# Design review: antibody Fv variants against zebrafish SUMO1

Target, small ubiquitin-related modifier 1 from Danio rerio: MSDTETKPSSDGGEKKDGEYIKLKVIGQDNSEIHFKVKMTTHLKKLKESYSQRQGVPVNSLRFLFEGQRITDNLTPKELGMEDEDVIEVYQEQTGG

Starting Fv, numbered sequentially along each chain: VH: QVQLQQSGPRLVRPSQTLSLTCAISGDSITSEYLFWSWIRQSPSRGLEWLGRTKVYKRQKNYYAVSVKSRITVNPDTSRNQFTLQLNSVTPEDTALYYCARQLYEPGSSYYFDYWGQGTLVTVSS VL: QSALTQPASVSGSPGQSITISCTGTSSDVGRYMDVSWYQQHPDKAPKVLLYDDSKRASGVSSRFSGSKSGNTASLTISGLQAEDQADYHCSSQLLPLRNVFGGGTKLTVL

In silico complex, binder last:
């Protein structure tokens, strides 16, 4: 499994719709994987790429931004994300 | 100890703007991992979440679809309070309005751990 | 038109156990079942009992427990007491980015 080919450099400014931002994906083991995504791109591919790298089905993981679940069709713009924002990943709680 | 104290008018005429204030003590509106929500309750609809604001780092607001064209939640960091503004009200907006702190622990979803005392707002001519 | 369904009322006698259900009715809610539960006495604000399906909030009696199976979360109150007579509400995230409450359940202690 690999990261995306490019990782954006953060310059700290407000991003326009077609610009790339860097998102930090942090697992329960504190490993950190960076993704470069456009503000208008659905986060499905990020979730799938991370899950493939971890060797688990994507539906066994939950992806949170500021405690909000990230569904496949949400974009960084819809979530109000900015460069250097963090996505936390946890094991999905099934059955209880 | 965290306390949310509500204030605002109890009678609003149709087509006007409903405006309520929630003052926070024992916590800062800018605290990380917190959202500040408005929720209302009526006999016909039960509890209904209306919207929230997050202030830490940068302000972000989220609103229920049913009211998003009419609602604004405004934080005021200098007074440590936040307001609800609901435009163009009708009698269907008559309800008991609550503010609430919404928090999460790492790995958990949101929940509402402190609530204001409630304000019954009647929309009537 | 809540996406979470609760029974309108339940009843029990002191000392018994009762269970209140909360069922997600669409793929946009209840699918992940991160449910929180609130107790509300008459003329009082709601008070959180449980979050994340089964975790008790600080100071909440172990008589209150939570579970889930599929799209249904359950609140169980054991050793029922008169003071448990109240309304009970469930809540979950409404994807994307919102929240929803169930319609509420009135518990009567007979």
């Amino acid at each position: 499994m690999s990261d995306t080919e490019t990782k954006p450099s953060s310059d700290g400014g407000e991003k326009k719709d077609g610009e790339y931002i860097k998102l930090k994906v942090i697992g329960q083991d504190n490993s950190e994987i960076h993704f470069k995504v456009k503000m208008t791109t659905h986060l499905k591919k990020l979730k799938e790429s991370y899950s493939q790298r971890q060797g688990v089905p994507v539906n066994s993981l939950r992806f949170l931004f500021e405690g909000q679940r990230i569904t496949d069709n949400l974009t960084p713009k819809e979530l109000g994300m900015e460069d250097e924002d963090v996505i936390e990943v946890y094991q999905e709680q099934t059955g209880g | 100890q965290v306390q949310l104290q509500q204030s605002g008018p109890r009678l609003v005429r149709p087509s006007q703007t409903l405006s309520l204030t929630c003052a926070i003590s024992g916590d800062s509106i800018t605290s990380e991992y917190l959202f500040w929500s408005w929720i209302r309750q009526s006999p016909s609809r039960g509890l209904e979440w209306l919207g929230r604001t997050k202030v830490y780092k940068r302000q972000k607001n989220y609103y229920a679809v049913s009211v998003k064209s009419r609602i604004t939640v405004n934080p005021d960091t200098s007074r440590n309070q936040f307001t609800l503004q609901l435009n163009s009200v009708t009698p269907e907006d008559t309800a008991l309005y609550y503010c609430a702190r919404q928090l999460y622990e790492p790995g958990s979803s949101y929940y509402f751990d402190y609530w204001g005392q409630g304000t019954l707002v009647t929309v009537s001519s | 038109q809540s996406a979470l369904t609760q029974p309108a009322s339940v009843s029990g006698s002191p000392g018994q156990s009762i269970t209140i259900s909360c069922t997600g009715t669409s793929s946009d809610v209840g699918r992940y079942m991160d449910v929180s539960w609130y107790q509300q006495h008459p003329d009082k604000a709601p008070k959180v009992l449980l979050y994340d399906d089964s975790k008790r909030a600080s100071g909440v009696s172990s008589r209150f427990s939570g579970s889930k199976s599929g799209n249904t979360a359950s609140l169980t109150i054991s050793g029922l007491q008169a003071e448990d007579q109240a309304d009970y509400h469930c809540s979950s995230q409404l994807l994307p980015l919102r929240n929803v409450f169930g319609g509420g359940t009135k518990l009567t202690v007979l």

All structures and binding changes here are computed, not measured.

## Step 1: light Asp34Gln + Gln93Asp

Light Asp34Gln + Gln93Asp is predicted to give a worse binder. In the starting design, light Asp34 forms salt bridges with target Arg62 and Arg69, and light Gln93 hydrogen-bonds to the target's Gly67 backbone. The variant cannot be placed reliably, and neither edit can be blamed alone.

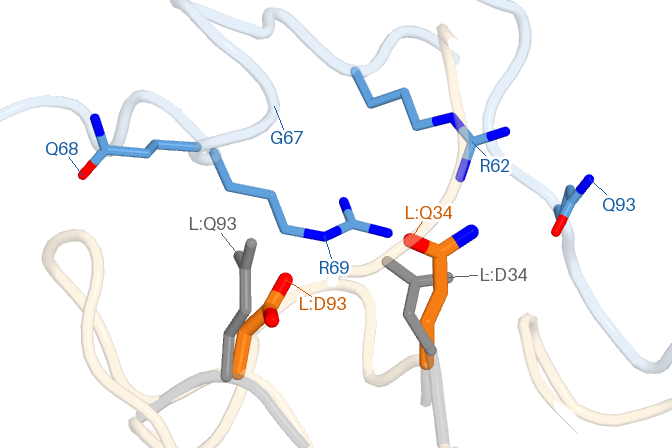
Light Asp34Gln + Gln93Asp overlaid on the earlier pose, with old side chains gray, new ones orange and target residues, including Arg62, Gly67 and Arg69, blue. Dashes in these pictures mark polar contacts in a single prediction; the text counts only contacts that most of the models share.

## Step 2: light Pro96Leu

Under light Pro96Leu, modelled binding is worse. The CDR-L3 proline rests against target Leu74, while the variant's pose is uncertain. Leucine is also hydrophobic, so proline's hold on the loop shape may be what matters.

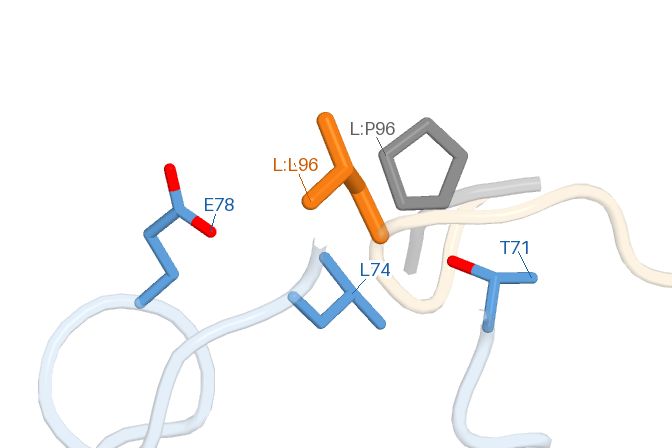
Light Pro96Leu overlaid on the earlier pose near target Thr71, Leu74 and Glu78.

## Step 3: light Leu95Thr

Per the model, light Leu95Thr probably impairs recognition. The leucine lies against target Arg69 and Thr71. Threonine yields no dependable pose, leaving the cause unclear, and the start remains the running best.

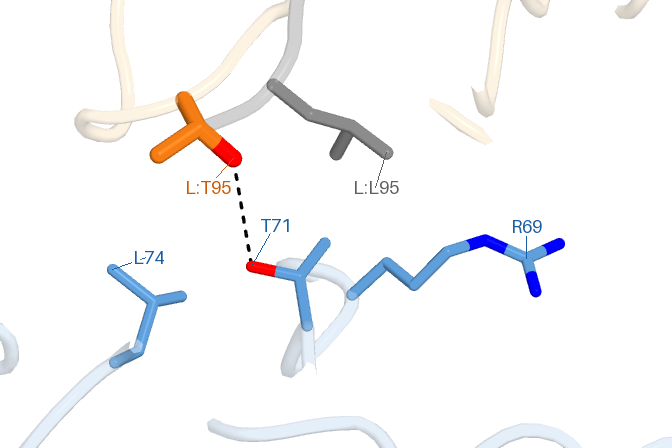
Light Leu95Thr beside target Arg69, Thr71 and Leu74.

## Step 4: heavy Ser109Thr + light Leu97Tyr

Swapping in heavy Ser109Thr + light Leu97Tyr is expected to strengthen binding greatly, and both edits carry forward. Heavy Ser109 has no stable contact, whereas threonine grazes target Arg62, Leu64, Gly67 and Arg69. Light 97 trades packing against target Gln68 and Leu79 for glancing contact with Gln68 and Glu78.

Light Asp52 gains a salt bridge to target Arg62, while light Gln93 loses its bond to target Gly67. The benefit may be partly indirect.

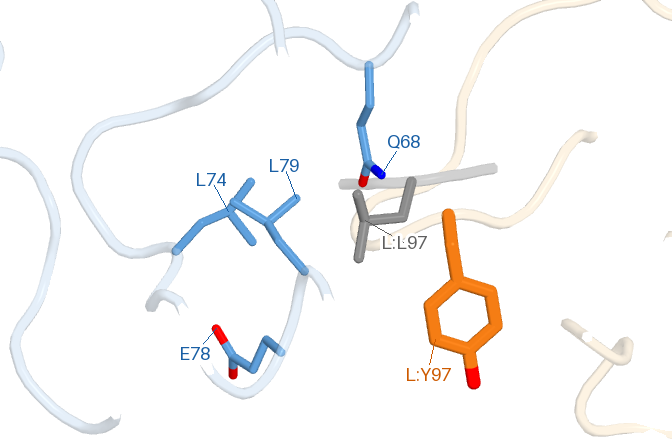
Light Leu97Tyr beside target Gln68, Glu78 and Leu79.

## Step 5: light Asp52Arg

The prediction for light Asp52Arg is a far worse binder. The CDR-L2 salt bridge to target Arg62 gives way to two neighbouring positive charges, the likely cause. Heavy Gly107 also loses its bond to target Tyr90. The new arginine's packing against target Gln93 apparently cannot compensate.

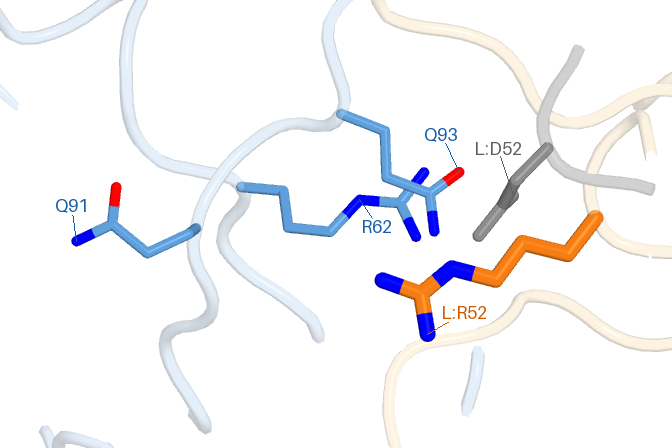
Light Asp52Arg beside target Arg62, Gln91 and Gln93.

## Step 6: light Asp34Trp + Ser54His

With light Asp34Trp + Ser54His, computed binding is far worse. Light Ser54 only brushes target Gly96, but light Asp34 pairs with two target arginines. A bulky, neutral ring plausibly suits that site poorly, though no reliable pose confirms it.

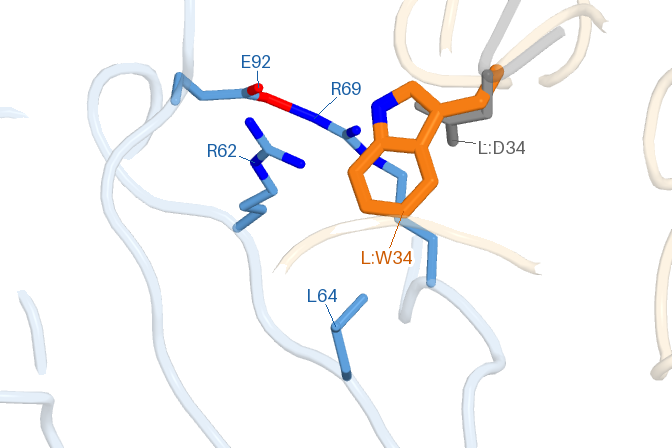
Light Asp34Trp beside target Arg62, Leu64 and Arg69.

## Step 7: light Asp34Gln + Ser54Glu

The model suggests that light Asp34Gln + Ser54Glu severely impairs recognition. Glutamine removes the charge facing target Arg62 and Arg69, and an acid at the peripheral light 54 seems no substitute. The new contacts remain unresolved.

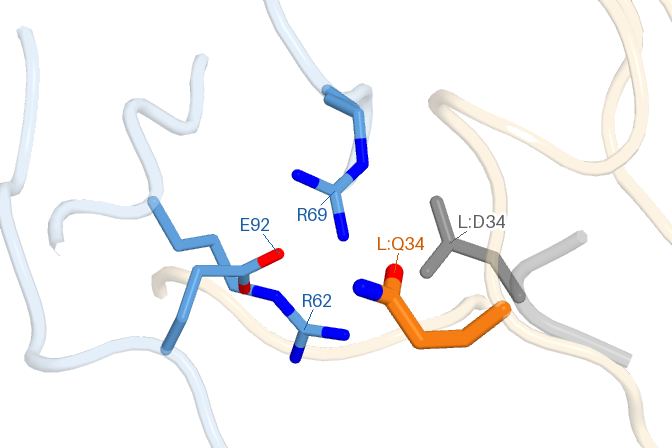
Light Asp34Gln overlaid on the earlier pose near target Arg62, Arg69 and Glu92.

## Step 8: light Tyr97Leu

Reverting through light Tyr97Leu is expected to leave a weaker binder. Leucine packs against target Gln68, Glu78 and Leu79, more closely than tyrosine, so the contacts do not explain the loss. Since heavy Thr109 stays, this comparison credits tyrosine with a share of step 4's gain.

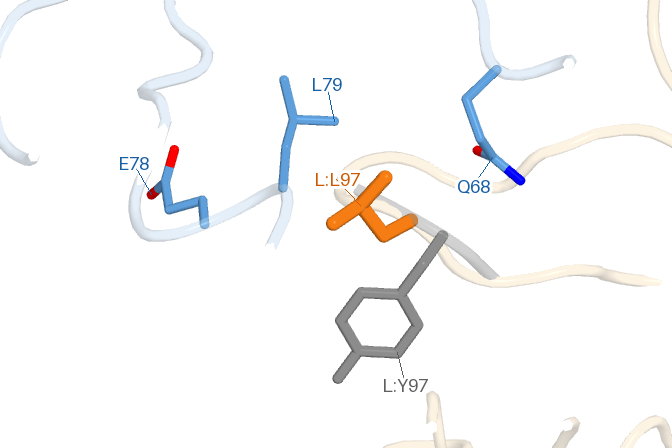
Light Tyr97Leu beside target Gln68, Glu78 and Leu79.

## Step 9: heavy Ser108Trp + light Tyr97Asn

Heavy Ser108Trp + light Tyr97Asn is predicted to bind much more weakly. The serine skims target Arg62, Leu64 and Gly67, while tryptophan lies against target Gln93. Light Asn97 holds no lasting contact, and heavy Gly107 loses its bond to target Tyr90. Bulk may displace CDR-H3, but either edit could be responsible.

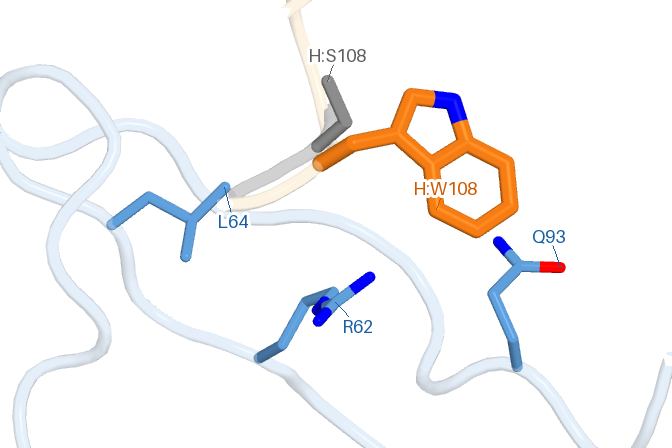
Heavy Ser108Trp beside target Arg62, Leu64 and Gln93.

## Step 10: heavy Tyr33Arg

Under heavy Tyr33Arg, predicted binding is better, and the edit joins the running best. The CDR-H1 tyrosine has no steady partner, whereas arginine forms a salt bridge with Glu88 on a target strand. Its reach and positive charge probably explain the gain.

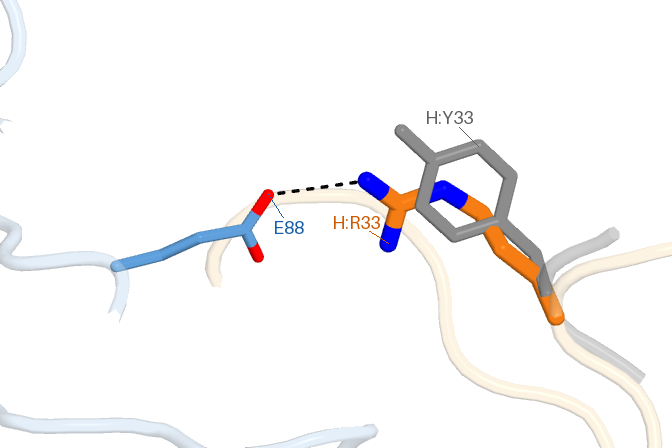
Heavy Tyr33Arg beside target Glu88.

## Step 11: heavy Thr109Asp + light Pro96Asn

Per the model, heavy Thr109Asp + light Pro96Asn sharply impairs recognition. In the running best, the proline packs against target Gln68 and Leu79, and the threonine sits near target Leu64. More polar residues may suit these partly hydrophobic surroundings poorly, but the variant has no trustworthy pose.

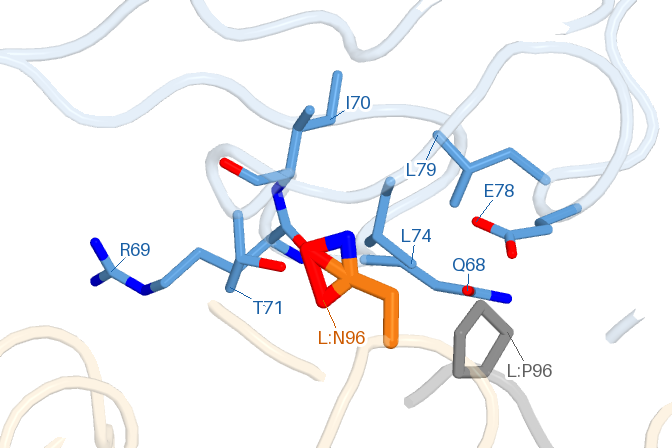
Light Pro96Asn beside target Gln68, Leu74 and Leu79.

## Step 12: heavy Tyr110Leu + light Tyr97Glu

Introducing heavy Tyr110Leu + light Tyr97Glu is expected to make a stronger binder, and both edits carry forward. Heavy Leu110 keeps the backbone hydrogen bond and packing with target Gly67 but leaves target Gln68, which gains a bond to the light Leu94 backbone. Light 97 loses its faint contact with target Glu78. The smaller leucine may make room for the new bond, though neither edit is tested alone.

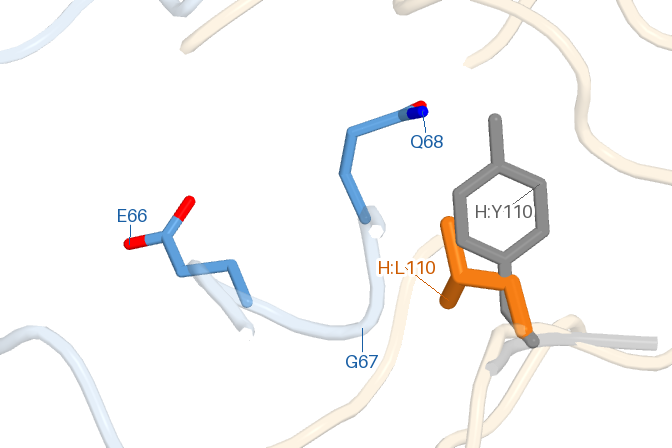
Heavy Tyr110Leu beside target Glu66, Gly67 and Gln68.

## Step 13: heavy Tyr104Leu + Ser108Arg

Heavy Tyr104Leu + Ser108Arg is modelled as a far worse binder. Leucine preserves packing against target Glu66 and Gly67, though heavy Phe35 loses contact with that glutamate. Heavy Arg108 hydrogen-bonds to target Gln93 but, unlike serine, brings positive charge near target Arg62. Repulsion plausibly contributes, as in step 5.

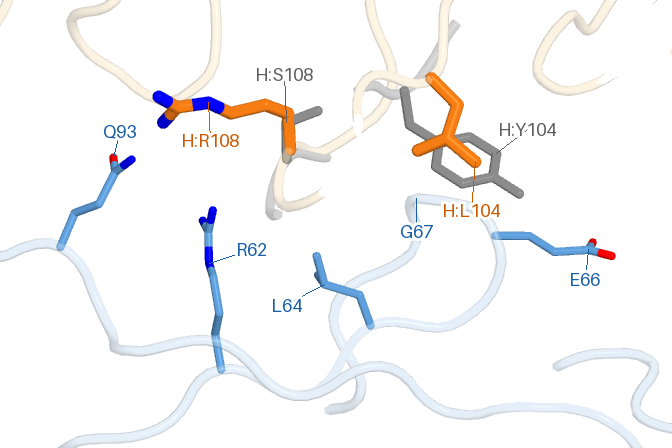
Heavy Tyr104Leu + Ser108Arg beside target Arg62, Glu66, Gly67 and Gln93.

## Step 14: heavy Gly107Ile + Thr109Leu

With heavy Gly107Ile + Thr109Leu, computed binding is worse. Isoleucine packs against target Tyr90 and Gln93, and leucine against target Leu64 and Arg69. However, heavy 107 loses its backbone bond to target Tyr90, and light Asp34 its bridge to target Arg62. These polar losses may outweigh the added packing.

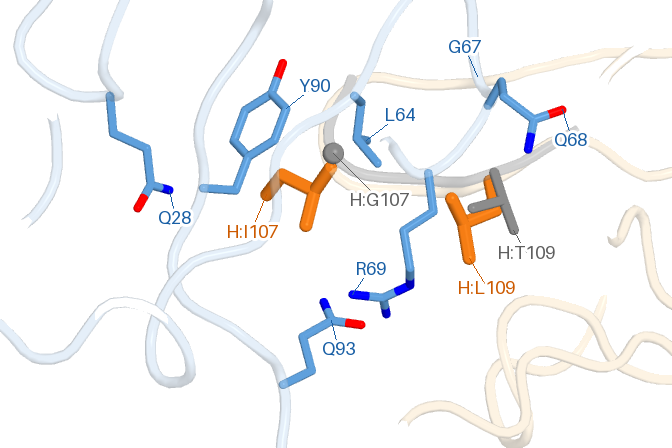
Heavy Gly107Ile + Thr109Leu beside target Leu64, Arg69, Tyr90 and Gln93.

## Step 15: heavy Thr109Gly + light Gln93Met

The model indicates that heavy Thr109Gly + light Gln93Met impairs recognition. Methionine replaces glutamine's hydrogen bond to target Gln68 with a backbone bond and packing, while heavy 109 still makes only faint contact. Heavy Leu110 loses its backbone bond to target Gly67, perhaps because the adjacent glycine loosens CDR-H3.

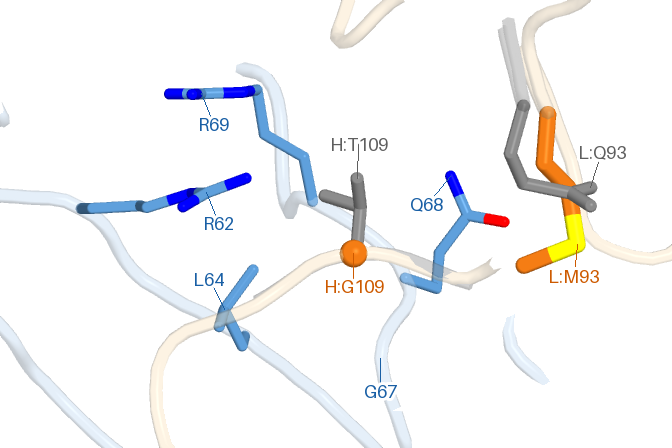
Heavy Thr109Gly + light Gln93Met beside target Arg62, Gly67 and Gln68.

## Step 16: heavy Pro106Arg + light Asp34Ala

Swapping in heavy Pro106Arg + light Asp34Ala is expected to leave binding about equal, and neither edit is kept. Alanine gives up the bridges to target Arg62 and Arg69, while arginine packs against target Tyr90, which proline only grazes. The effects may cancel, or a small residue may be tolerable at light 34.

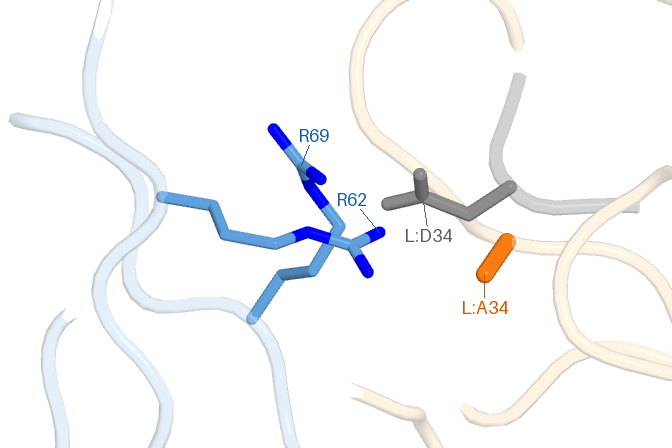
Light Asp34Ala beside target Arg62 and Arg69.

## Step 17: light Leu94Asn + Leu95Asn

Light Leu94Asn + Leu95Asn is predicted to be roughly neutral, so the running best stands. Light 94 loses its backbone bond to target Gln68, but light 95 still rests on target Leu74. New packing between heavy Tyr62 and target Leu79 may offset the loss.

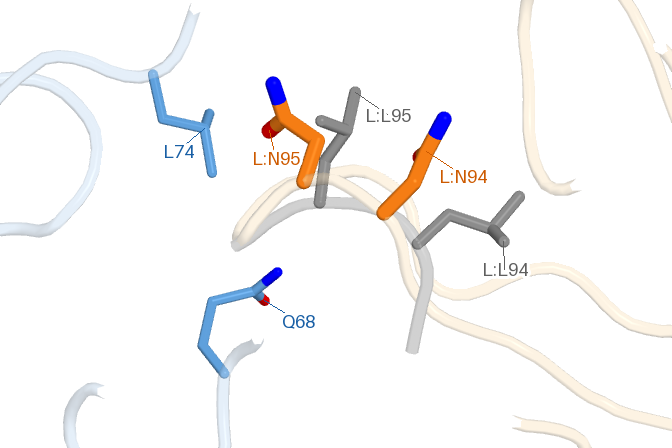
Light Leu94Asn + Leu95Asn beside target Gln68 and Leu74.

## Step 18: heavy Gly107Trp + light Leu95His

Under heavy Gly107Trp + light Leu95His, modelled binding is about unchanged, and the pair is not kept. The glycine backbone bonds to target Arg62 and Tyr90. With tryptophan the pose shifts, bringing packing and hydrogen bonds along target Ile26 to Gln28 and Glu88 to Tyr90. Histidine retains contact with target Leu74, while light Leu94 loses its bond to target Gln68. The many new contacts bring no clear net gain.

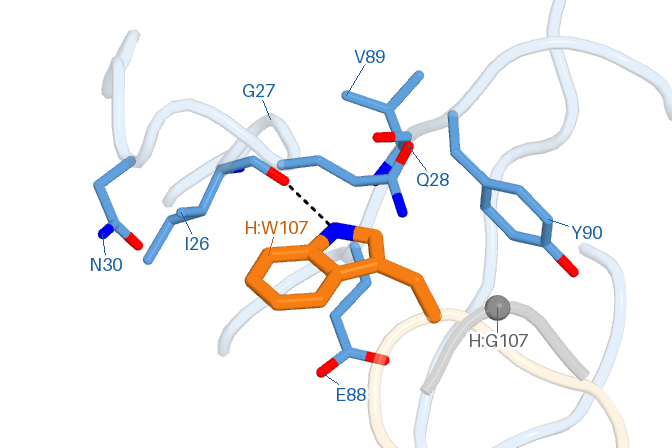
Heavy Gly107Trp beside target Ile26, Gln28, Glu88, Val89 and Tyr90.

## Overall best: heavy Tyr33Arg + Ser109Thr + Tyr110Leu + light Leu97Glu

The step 12 design ranks best, with a confidently modelled interface and far better predicted binding than the start.

Its sequence: VH: QVQLQQSGPRLVRPSQTLSLTCAISGDSITSERLFWSWIRQSPSRGLEWLGRTKVYKRQKNYYAVSVKSRITVNPDTSRNQFTLQLNSVTPEDTALYYCARQLYEPGSTLYFDYWGQGTLVTVSS VL: QSALTQPASVSGSPGQSITISCTGTSSDVGRYMDVSWYQQHPDKAPKVLLYDDSKRASGVSSRFSGSKSGNTASLTISGLQAEDQADYHCSSQLLPERNVFGGGTKLTVL

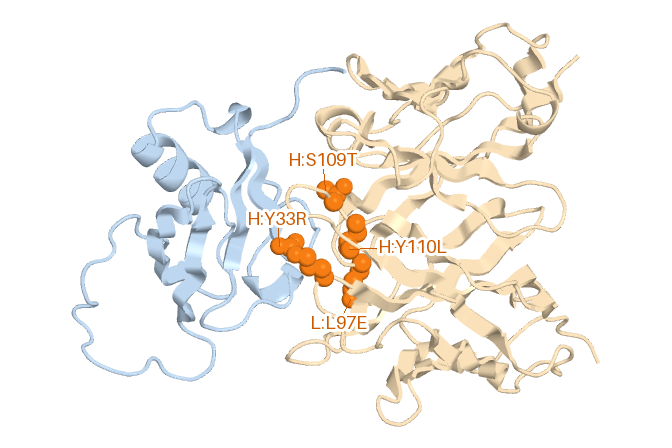
The final complex, with the target pale blue, the binder pale orange and side chains that differ from the start as orange spheres.

## What this target wants

The predictions favor matched charges. Acids at light 34 and 52 meet target Arg62, with light 34 also reaching target Arg69, although alanine there is tolerated alongside heavy Arg106. Basic residues at heavy 33, 54, 58 and 60 meet target Glu66, Glu82, Asp85 and Glu88; of these heavy positions, only 33 is varied here.

They also favor preserving backbone bonds from heavy Gly107 to target Arg62 and Tyr90, and from heavy Leu110 to target Gly67, with small serine and threonine at heavy 108 and 109. In CDR-L3, light Gln93 bonds to target Gln68, and light Pro96 covers target Leu74 and Leu79. Light 94 and 95 accept some polar replacements, while contacts are a poor guide at light 97.

The changes to avoid are added positive charge near target Arg62, replacement of light Pro96, and extra packing that costs existing salt bridges or backbone bonds. Glutamine and tryptophan at light 34 also warrant caution, though both appear only in paired edits.